Edits to a minibinder against a bacterial lipoprotein

The starting design is an 80-residue minibinder with four helices, and the modelling finds no reliable way to seat it on its target, a bacterial ABC-type transport auxiliary lipoprotein component domain-containing protein. Every structure and every verdict on binding here comes from computation, not from experiment.

Target sequence: MSNTTRRGLLLAAAALPLTACGGLIPQAPPSNIYNLSPKTTFPDSLPRVDWQLVVEEPYAAGGLDSHKIAIYTNPYEVKYYAEARWAERAPRMVQTLLVESFENTGRIVAVGRQSVGLRSDFNLKSDLREFQAVLKEGQAAPEVIIVLQVKLIAQPRQQIVASATFERRAVAKSAGILNVVEAFDDALGKILRDTVAWAMTTAKKE

Starting binder sequence: GWEGVRNIFANGNSQGKTNKQAVAESKVEAAKIVPQSDEQAELKARLKEFLDEAEAKLAAGSDDDDDAERAARSVLRRAQ

In silico complex, binder last:
Amino acid sequence: MSNTTRRGLLLAAAALPLTACGGLIPQAPPSNIYNLSPKTTFPDSLPRVDWQLVVEEPYAAGGLDSHKIAIYTNPYEVKYYAEARWAERAPRMVQTLLVESFENTGRIVAVGRQSVGLRSDFNLKSDLREFQAVLKEGQAAPEVIIVLQVKLIAQPRQQIVASATFERRAVAKSAGILNVVEAFDDALGKILRDTVAWAMTTAKKE
Amino acid sequence: GWEGVRNIFANGNSQGKTNKQAVAESKVEAAKIVPQSDEQAELKARLKEFLDEAEAKLAAGSDDDDDAERAARSVLRRAQ
Repeated sequence: MSNTTRRGLLLAAAALPLTACGGLIPQAPPSNIYNLSPKTTFPDSLPRVDWQLVVEEPYAAGGLDSHKIAIYTNPYEVKYYAEARWAERAPRMVQTLLVESFENTGRIVAVGRQSVGLRSDFNLKSDLREFQAVLKEGQAAPEVIIVLQVKLIAQPRQQIVASATFERRAVAKSAGILNVVEAFDDALGKILRDTVAWAMTTAKKE
Repeated sequence: GWEGVRNIFANGNSQGKTNKQAVAESKVEAAKIVPQSDEQAELKARLKEFLDEAEAKLAAGSDDDDDAERAARSVLRRAQ
């Protein structure tokens, strides 16, 4: 009687940990997914163009080529926000937003990604060099830094006809993730406007 | 209303509007807002300040209302 009761109690105790097996199999913390916005307003002087543009996916180094939201708390170590991520890998997201921002001008008919078979007069090739928050010691809120290097490549000759580097910064209102994402949205919106306005004013069909 | 302002800036230049027209129309729509809370009343006041600033910059010869779009987006996101 007592041995059967003790064995039953042990089995019941063992079953309780097994019924919580969801806790024994590690679960990734849930991630909030954040989107950034395309630009919708541009200088009134922005020209209409009749040429076609392919926007290539930006190159990004491995620390930025991910869904993770990067933050530096010292110059040598990249960290990532827990439980928050971009909806796309950062360079893919920037490519999508560039295409949409060009479309939103209403002044270019033909812009797209290379994969859709668009014959282009120019390709926009880019390097996403900085795409992170930076929190220096003593600061209450991080500053977002975005640096995009861009080149216009004339087709079919594949000739670089112009290049530029755009750097934009935005200080987050607080250290909270929503305020950091808003600072990303602000800085990126300026990069998108800079890039679109530059491409459309600089590229000339001969 | 809120929706009217959002639509003006969401479609911005793609609808053929100049930045002066977009800000002017946004001010009309912003004036129609009937705030449902003290927070919305504060957001309405902030939106008006941003649109007035954008109007002044455009009147002074600026070709750019980028700050108005960003500020309006921030306010509208909070109000929704």

Each round edits the best design so far, initially the starting binder, and is judged against it.

Problem 1. Binder glycine 12, in the first helix, has no dependable target contacts. What follows from changing glycine 12 to alanine?

Solution. The edit is predicted to be deleterious and is dropped. Alanine usually favors a helix, but the binder's placement stays uncertain, so no contact explains the result.

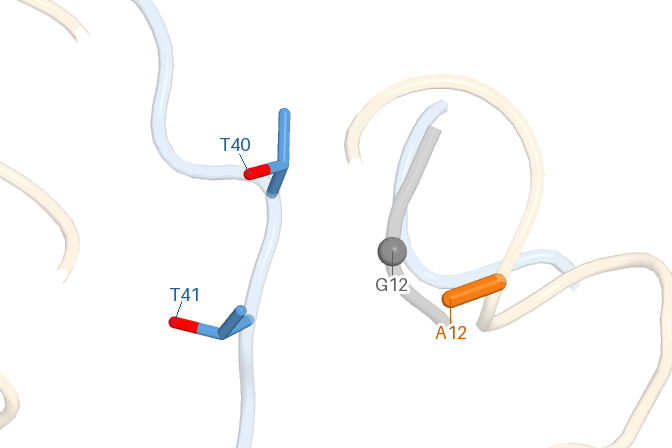
Glycine 12 to alanine near target Thr40 and Thr41, with the old residue gray, the new one orange and the target's residues blue. Each close-up shows one of several predicted models, with close polar atoms joined by dashes; some don't hold up in repeat predictions, and the text doesn't count them.

Problem 2. Binder Asp63, in a loop, and Asp66, in the fourth helix, have no established partners. What happens on changing aspartate 63 to leucine and aspartate 66 to valine?

Solution. The pair is expected to reduce affinity and is set aside. Trading these charges for hydrophobic groups leaves the docking unresolved and the cause unknown.

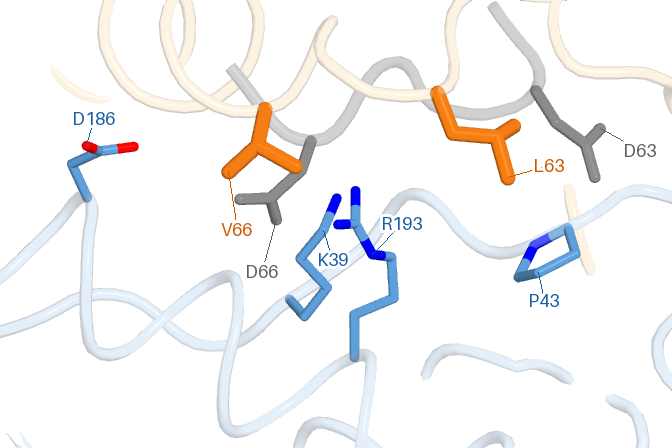
Aspartate 63 to leucine and aspartate 66 to valine near target Lys39, Pro43, Asp186 and Arg193, with the old binder overlaid on the new pose.

Problem 3. First-helix Asp63's fellow edit sites, binder Asn13 and Asp64, also lack known partners. How does changing asparagine 13 to leucine, in the first helix, and aspartate 64 to proline, in the loop, fare?

Solution. This combination is predicted to be deleterious and is not kept. Proline restricts a loop, but without a trustworthy pose neither edit can be blamed.

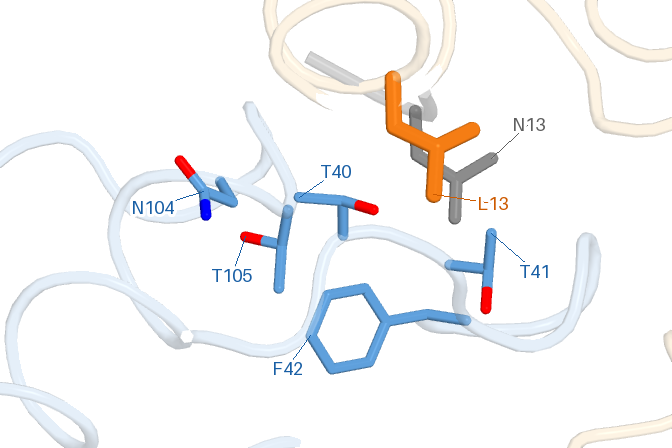
Asparagine 13 to leucine near target Thr40, Thr41, Phe42, Asn104 and Thr105.

Problem 4. Neither binder Ser14, in the first helix, nor Glu69, in the fourth, has assignable contacts. What comes of changing serine 14 to glutamine and glutamate 69 to asparagine?

Solution. Reduced affinity is expected, so both are discarded. The binder still has no settled position from which to read a cause.

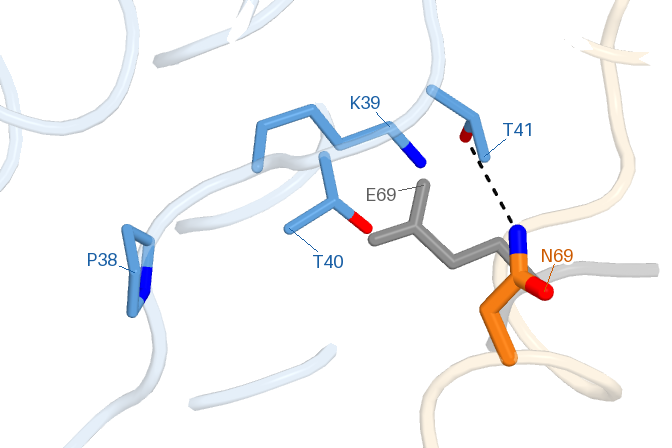
Glutamate 69 to asparagine near target Pro38, Lys39, Thr40 and Thr41.

Problem 5. Binder loop residue Asp63 has no defined partner. What does aspartate 63 to histidine do?

Solution. It is predicted to be deleterious, and aspartate stays. The edit removes a negative charge, but the complex remains too uncertain to interpret.

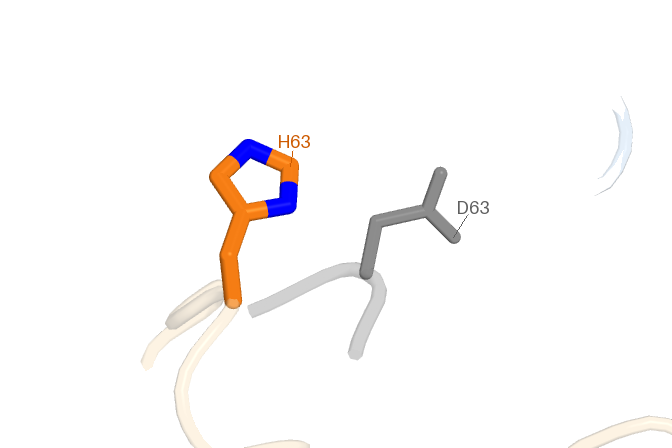
Aspartate 63 to histidine, with the old binder overlaid on the new pose and no target residue near enough to draw.

Problem 6. Binder Thr18, in the loop after the first helix, touches nothing reliably. What is the effect of threonine 18 to tyrosine?

Solution. The edit is expected to reduce affinity, leaving the starting design in place. The aromatic ring brings no convincing pose, and the reason is unclear.

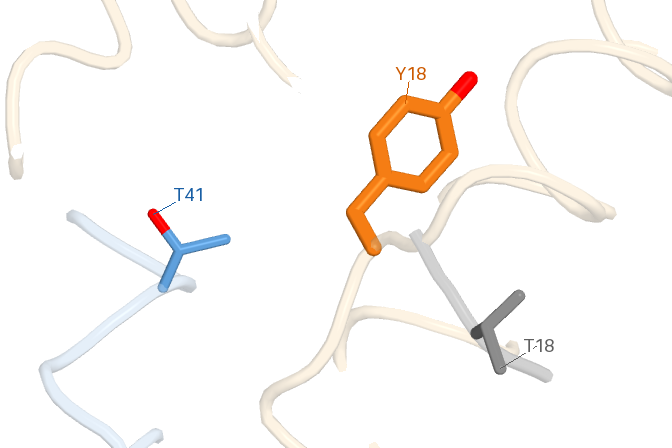
Threonine 18 to tyrosine near target Thr41, with the old binder overlaid on the new pose.

Problem 7. Binder Ser14 and loop residue Asp65 have no established contacts. What happens on changing serine 14 to lysine and aspartate 65 to leucine?

Solution. The pair is predicted to be strongly beneficial, and both edits are carried forward. The binder now takes a defined position, with Leu65 resting against target Thr41 and Lys14 grazing target Glu103 and Gly106. Leucine may cover the threonine's methyl group without the cost of burying a charge, though the gain cannot be assigned to either edit alone.

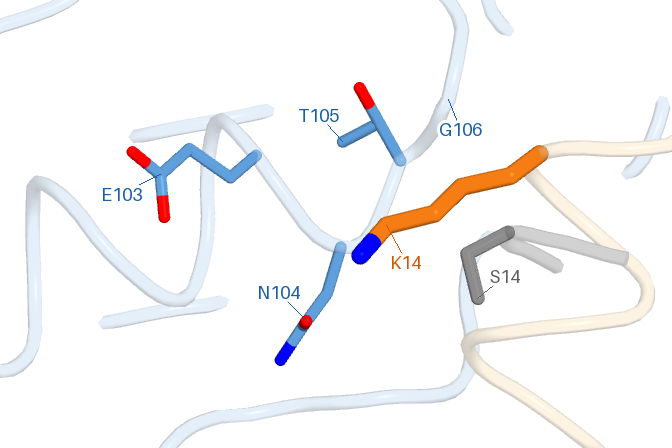
Serine 14 to lysine near target Glu103, Asn104, Thr105 and Gly106.

Problem 8. Binder Arg73, in the fourth helix, lies against target Ser37, hydrogen bonds to it and forms a salt bridge with target Asp185. How does arginine 73 to asparagine fare?

Solution. The predicted effect is neutral, and arginine is retained. Asn73 only brushes those partners. Elsewhere, binder Ser74 gains a hydrogen bond to target Glu182, binder Arg77 pairs with Asp185, and binder Arg78 meets target Leu178, which may compensate.

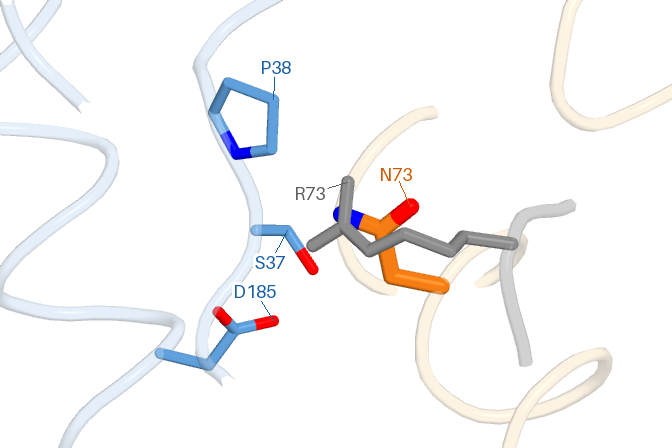
Arginine 73 to asparagine near target Ser37, Pro38 and Asp185.

Problem 9. Binder Ala22, in the second helix, makes no consistent target contact. What follows from alanine 22 to isoleucine?

Solution. The edit is expected to enhance affinity and joins the best design so far. Ile22 has no consistent target contact either, but binder Asn13 shifts its hydrogen bond from the backbone of target Thr40 to that of Phe42 and leaves target Thr105. The effect is probably indirect, perhaps through packing within the binder.

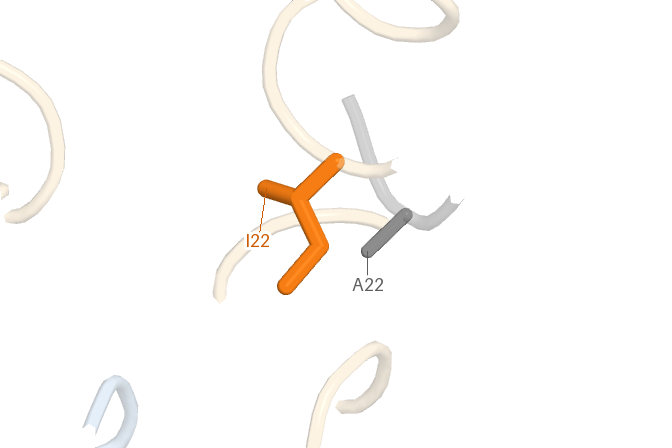
Alanine 22 to isoleucine, with no target residue near enough to draw.

Problem 10. Binder Arg70, in the fourth helix, lies against target Asp186 in a salt bridge. What does arginine 70 to serine do?

Solution. It is predicted to be beneficial and is kept. Ser70 stays against Asp186 and hydrogen bonds to it. Binder Asp64 gains a salt bridge with target Arg193, binder Asp66 settles against that arginine, and binder Asn13 meets target Thr41, although binder Asn19 loses its hydrogen bond to target Asp44. The shorter side chain may let the neighboring loop fit more closely.

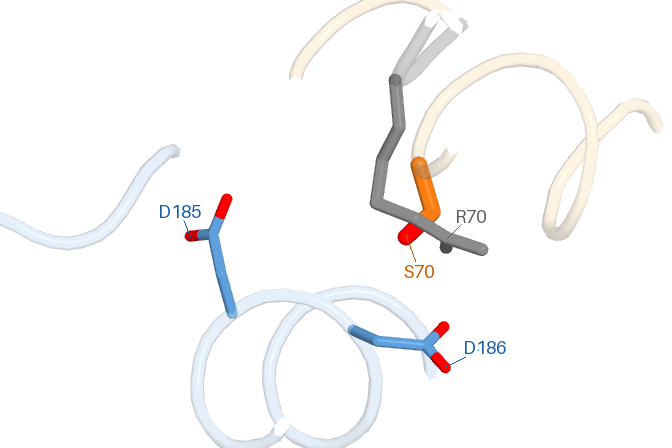
Arginine 70 to serine near target Asp185 and Asp186.

Problem 11. Binder Asp66 sits against target Lys39, Lys190 and Arg193, forming salt bridges with Lys39 and Arg193. What comes of aspartate 66 to isoleucine?

Solution. The edit is predicted to be neutral and is not adopted. Ile66 still lies against Lys190 and Arg193, and its backbone hydrogen bonds to Lys39. Binder Asn19 and Asp63 gain hydrogen bonds to target Asp44. These bonds, with packing along the basic side chains' carbon stems, may offset the lost salt bridges.

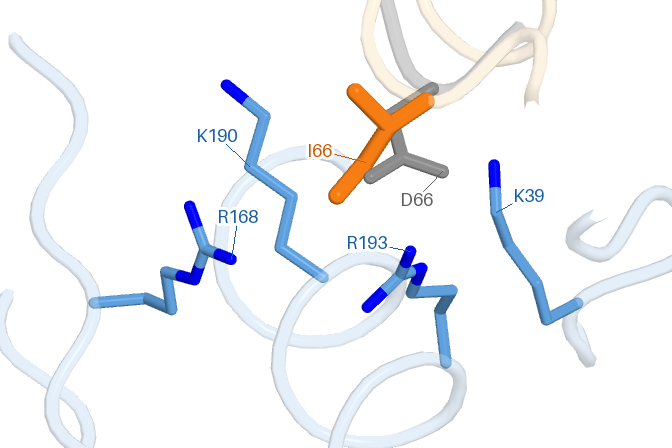
Aspartate 66 to isoleucine near target Lys39, Arg168, Lys190 and Arg193.

Problem 12. Binder Ala10, in the first helix, grazes target Thr40, and binder Thr18 grazes target Asp44. What happens on changing alanine 10 to leucine and threonine 18 to histidine?

Solution. Together they are expected to reduce affinity, and neither is kept. Both contacts remain slight. Binder Asn13 leaves target Thr41 and Phe42 for the Thr40 backbone, and binder Asp66 loses its packing with target Lys39. New hydrogen bonds join binder Asn19 to target Asp44 and binder Asp63 to target Arg193. The added bulk may shift the interface without improving its fit.

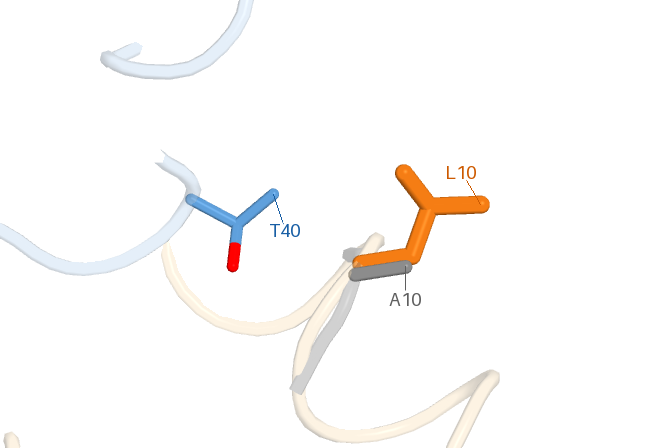
Alanine 10 to leucine near target Thr40.

Problem 13. Binder Asp63 rests on target Pro43 and pairs with target Arg193. Binder Arg78, in the fourth helix, hydrogen bonds to target Asn179 and pairs with target Glu182. How do aspartate 63 to histidine and arginine 78 to lysine fare together?

Solution. The prediction is neutral, so the best design so far stands. His63 only skims target Pro43 and Asp44, Lys78 lies near the like charge of target Lys173, and binder Asp66 loses its packing with Arg193. These contacts do not explain the tolerance, though it suggests the lost bonds contribute little.

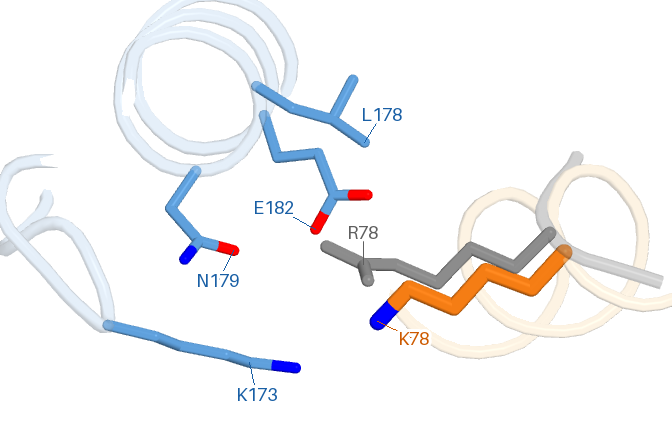
Arginine 78 to lysine near target Lys173, Leu178, Asn179 and Glu182.

Problem 14. Binder Asn13 touches target Thr41 and hydrogen bonds to the target's Phe42 backbone, while binder Arg77, in the fourth helix, hydrogen bonds to target Ser37. What follows from asparagine 13 to tyrosine and arginine 77 to tyrosine?

Solution. Affinity is expected to stay about level, and the pair is left out. Tyr13 spreads over target Thr41, Phe42, Pro43, Thr105 and Arg107, hydrogen bonding to Arg107 and the Pro43 backbone. Tyr77 leans on target Leu178. Binder Asn19 and Asp63 gain hydrogen bonds, but target Arg193 loses its salt bridge with binder Asp64 and its packing with binder Asp66. Gains and losses plausibly cancel.

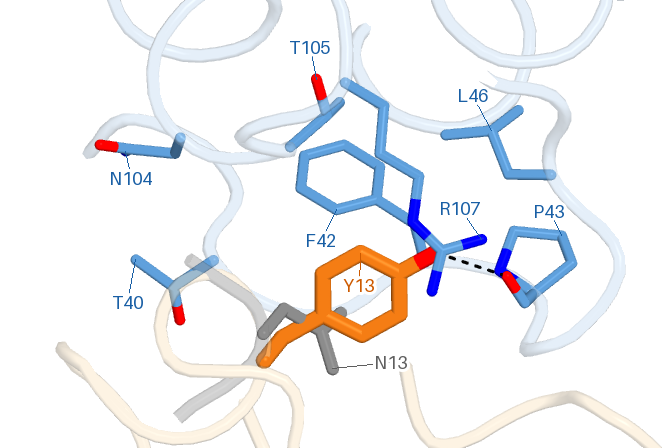
Asparagine 13 to tyrosine near target residues including Phe42, Pro43, Thr105 and Arg107.

Problem 15. Binder Ala10 lightly touches target Thr40. What is the effect of alanine 10 to valine?

Solution. It is predicted to be neutral, and alanine remains. Valine touches Thr40 just as lightly, while binder Asn13 loses its contacts with target Thr41 and Phe42. Those contacts also vanish in round 12, so their loss alone probably does not explain that round's decline.

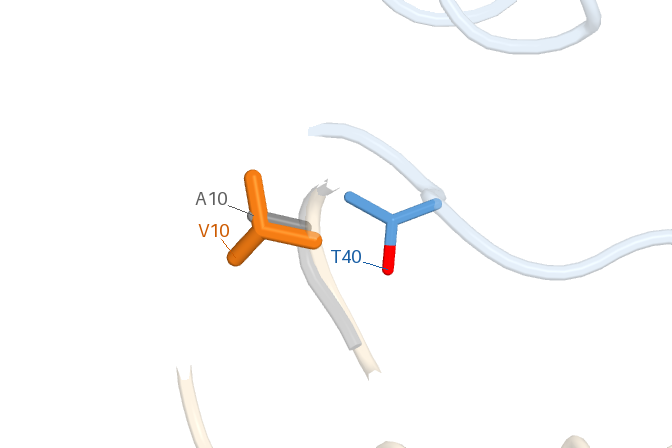
Alanine 10 to valine near target Thr40.

Problem 16. Binder Leu65 rests against target Thr41. What does leucine 65 to tyrosine do?

Solution. The edit is expected to reduce affinity sharply and is rejected. Tyr65 instead lies against target Arg193 and hydrogen bonds to it. Binder Asp64 loses its salt bridge there, and binder Asp66 and Glu69 lose their packing with target Lys39, although binder Asn19 regains its bond to target Asp44. The larger ring probably fits poorly beside Thr41 and displaces the loop.

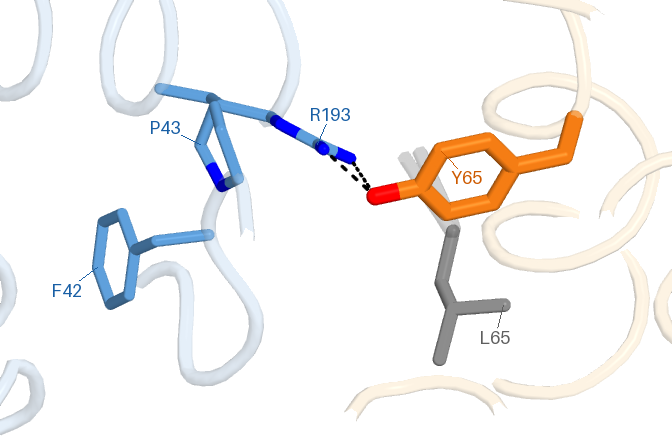
Leucine 65 to tyrosine near target Phe42, Pro43 and Arg193, with the old binder overlaid on the new pose.

The best design overall comes from round 10 and carries serine 14 to lysine, alanine 22 to isoleucine, aspartate 65 to leucine and arginine 70 to serine. It has a confidently modelled interface and is predicted to bind far better than the start.

Final binder sequence: GWEGVRNIFANGNKQGKTNKQIVAESKVEAAKIVPQSDEQAELKARLKEFLDEAEAKLAAGSDDLDDAESAARSVLRRAQ

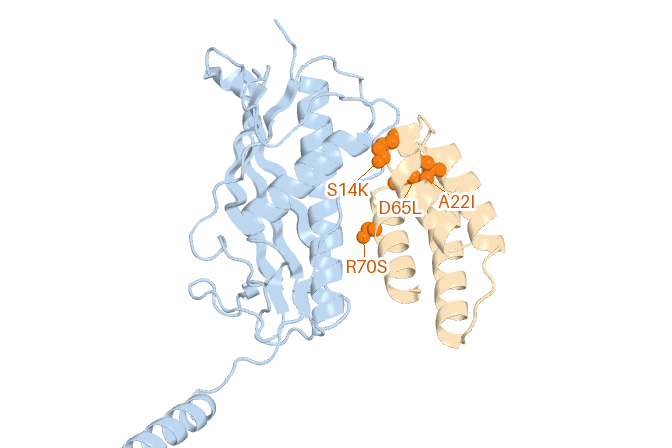
The final complex, with the target pale blue, the binder pale orange and side chains that differ from the start as orange spheres.

The predictions favor a binder that spans the target's loop from Ser37 to Asp44 and its charged helix from Asn179 to Arg193. At binder position 65 they favor leucine against target Thr41, introduced together with Lys14, which ends up against target Asn104. They also prefer a small hydrogen-bonding serine at binder position 70, facing target Asp186, and isoleucine at position 22, away from direct contact.

Polar side chains carry most of the remaining modelled interface. Binder Asp63, Asp64, Asp66, Asp67 and Glu69 face target Lys39, Lys190 and Arg193, with Glu69 also hydrogen bonding to target Thr40 and Thr41. Binder Asn13 and Asn19 hold the backbone of target Phe42, while binder Arg73, Ser74, Arg77 and Arg78 cover target Ser37, Asn179, Glu182 and Asp185. Several of these binder residues tolerate replacement, so neither a salt bridge nor a broader contact guarantees a predicted gain. The predictions argue against tyrosine at binder position 65, arginine at 70, and enlarging positions 10 and 18 together.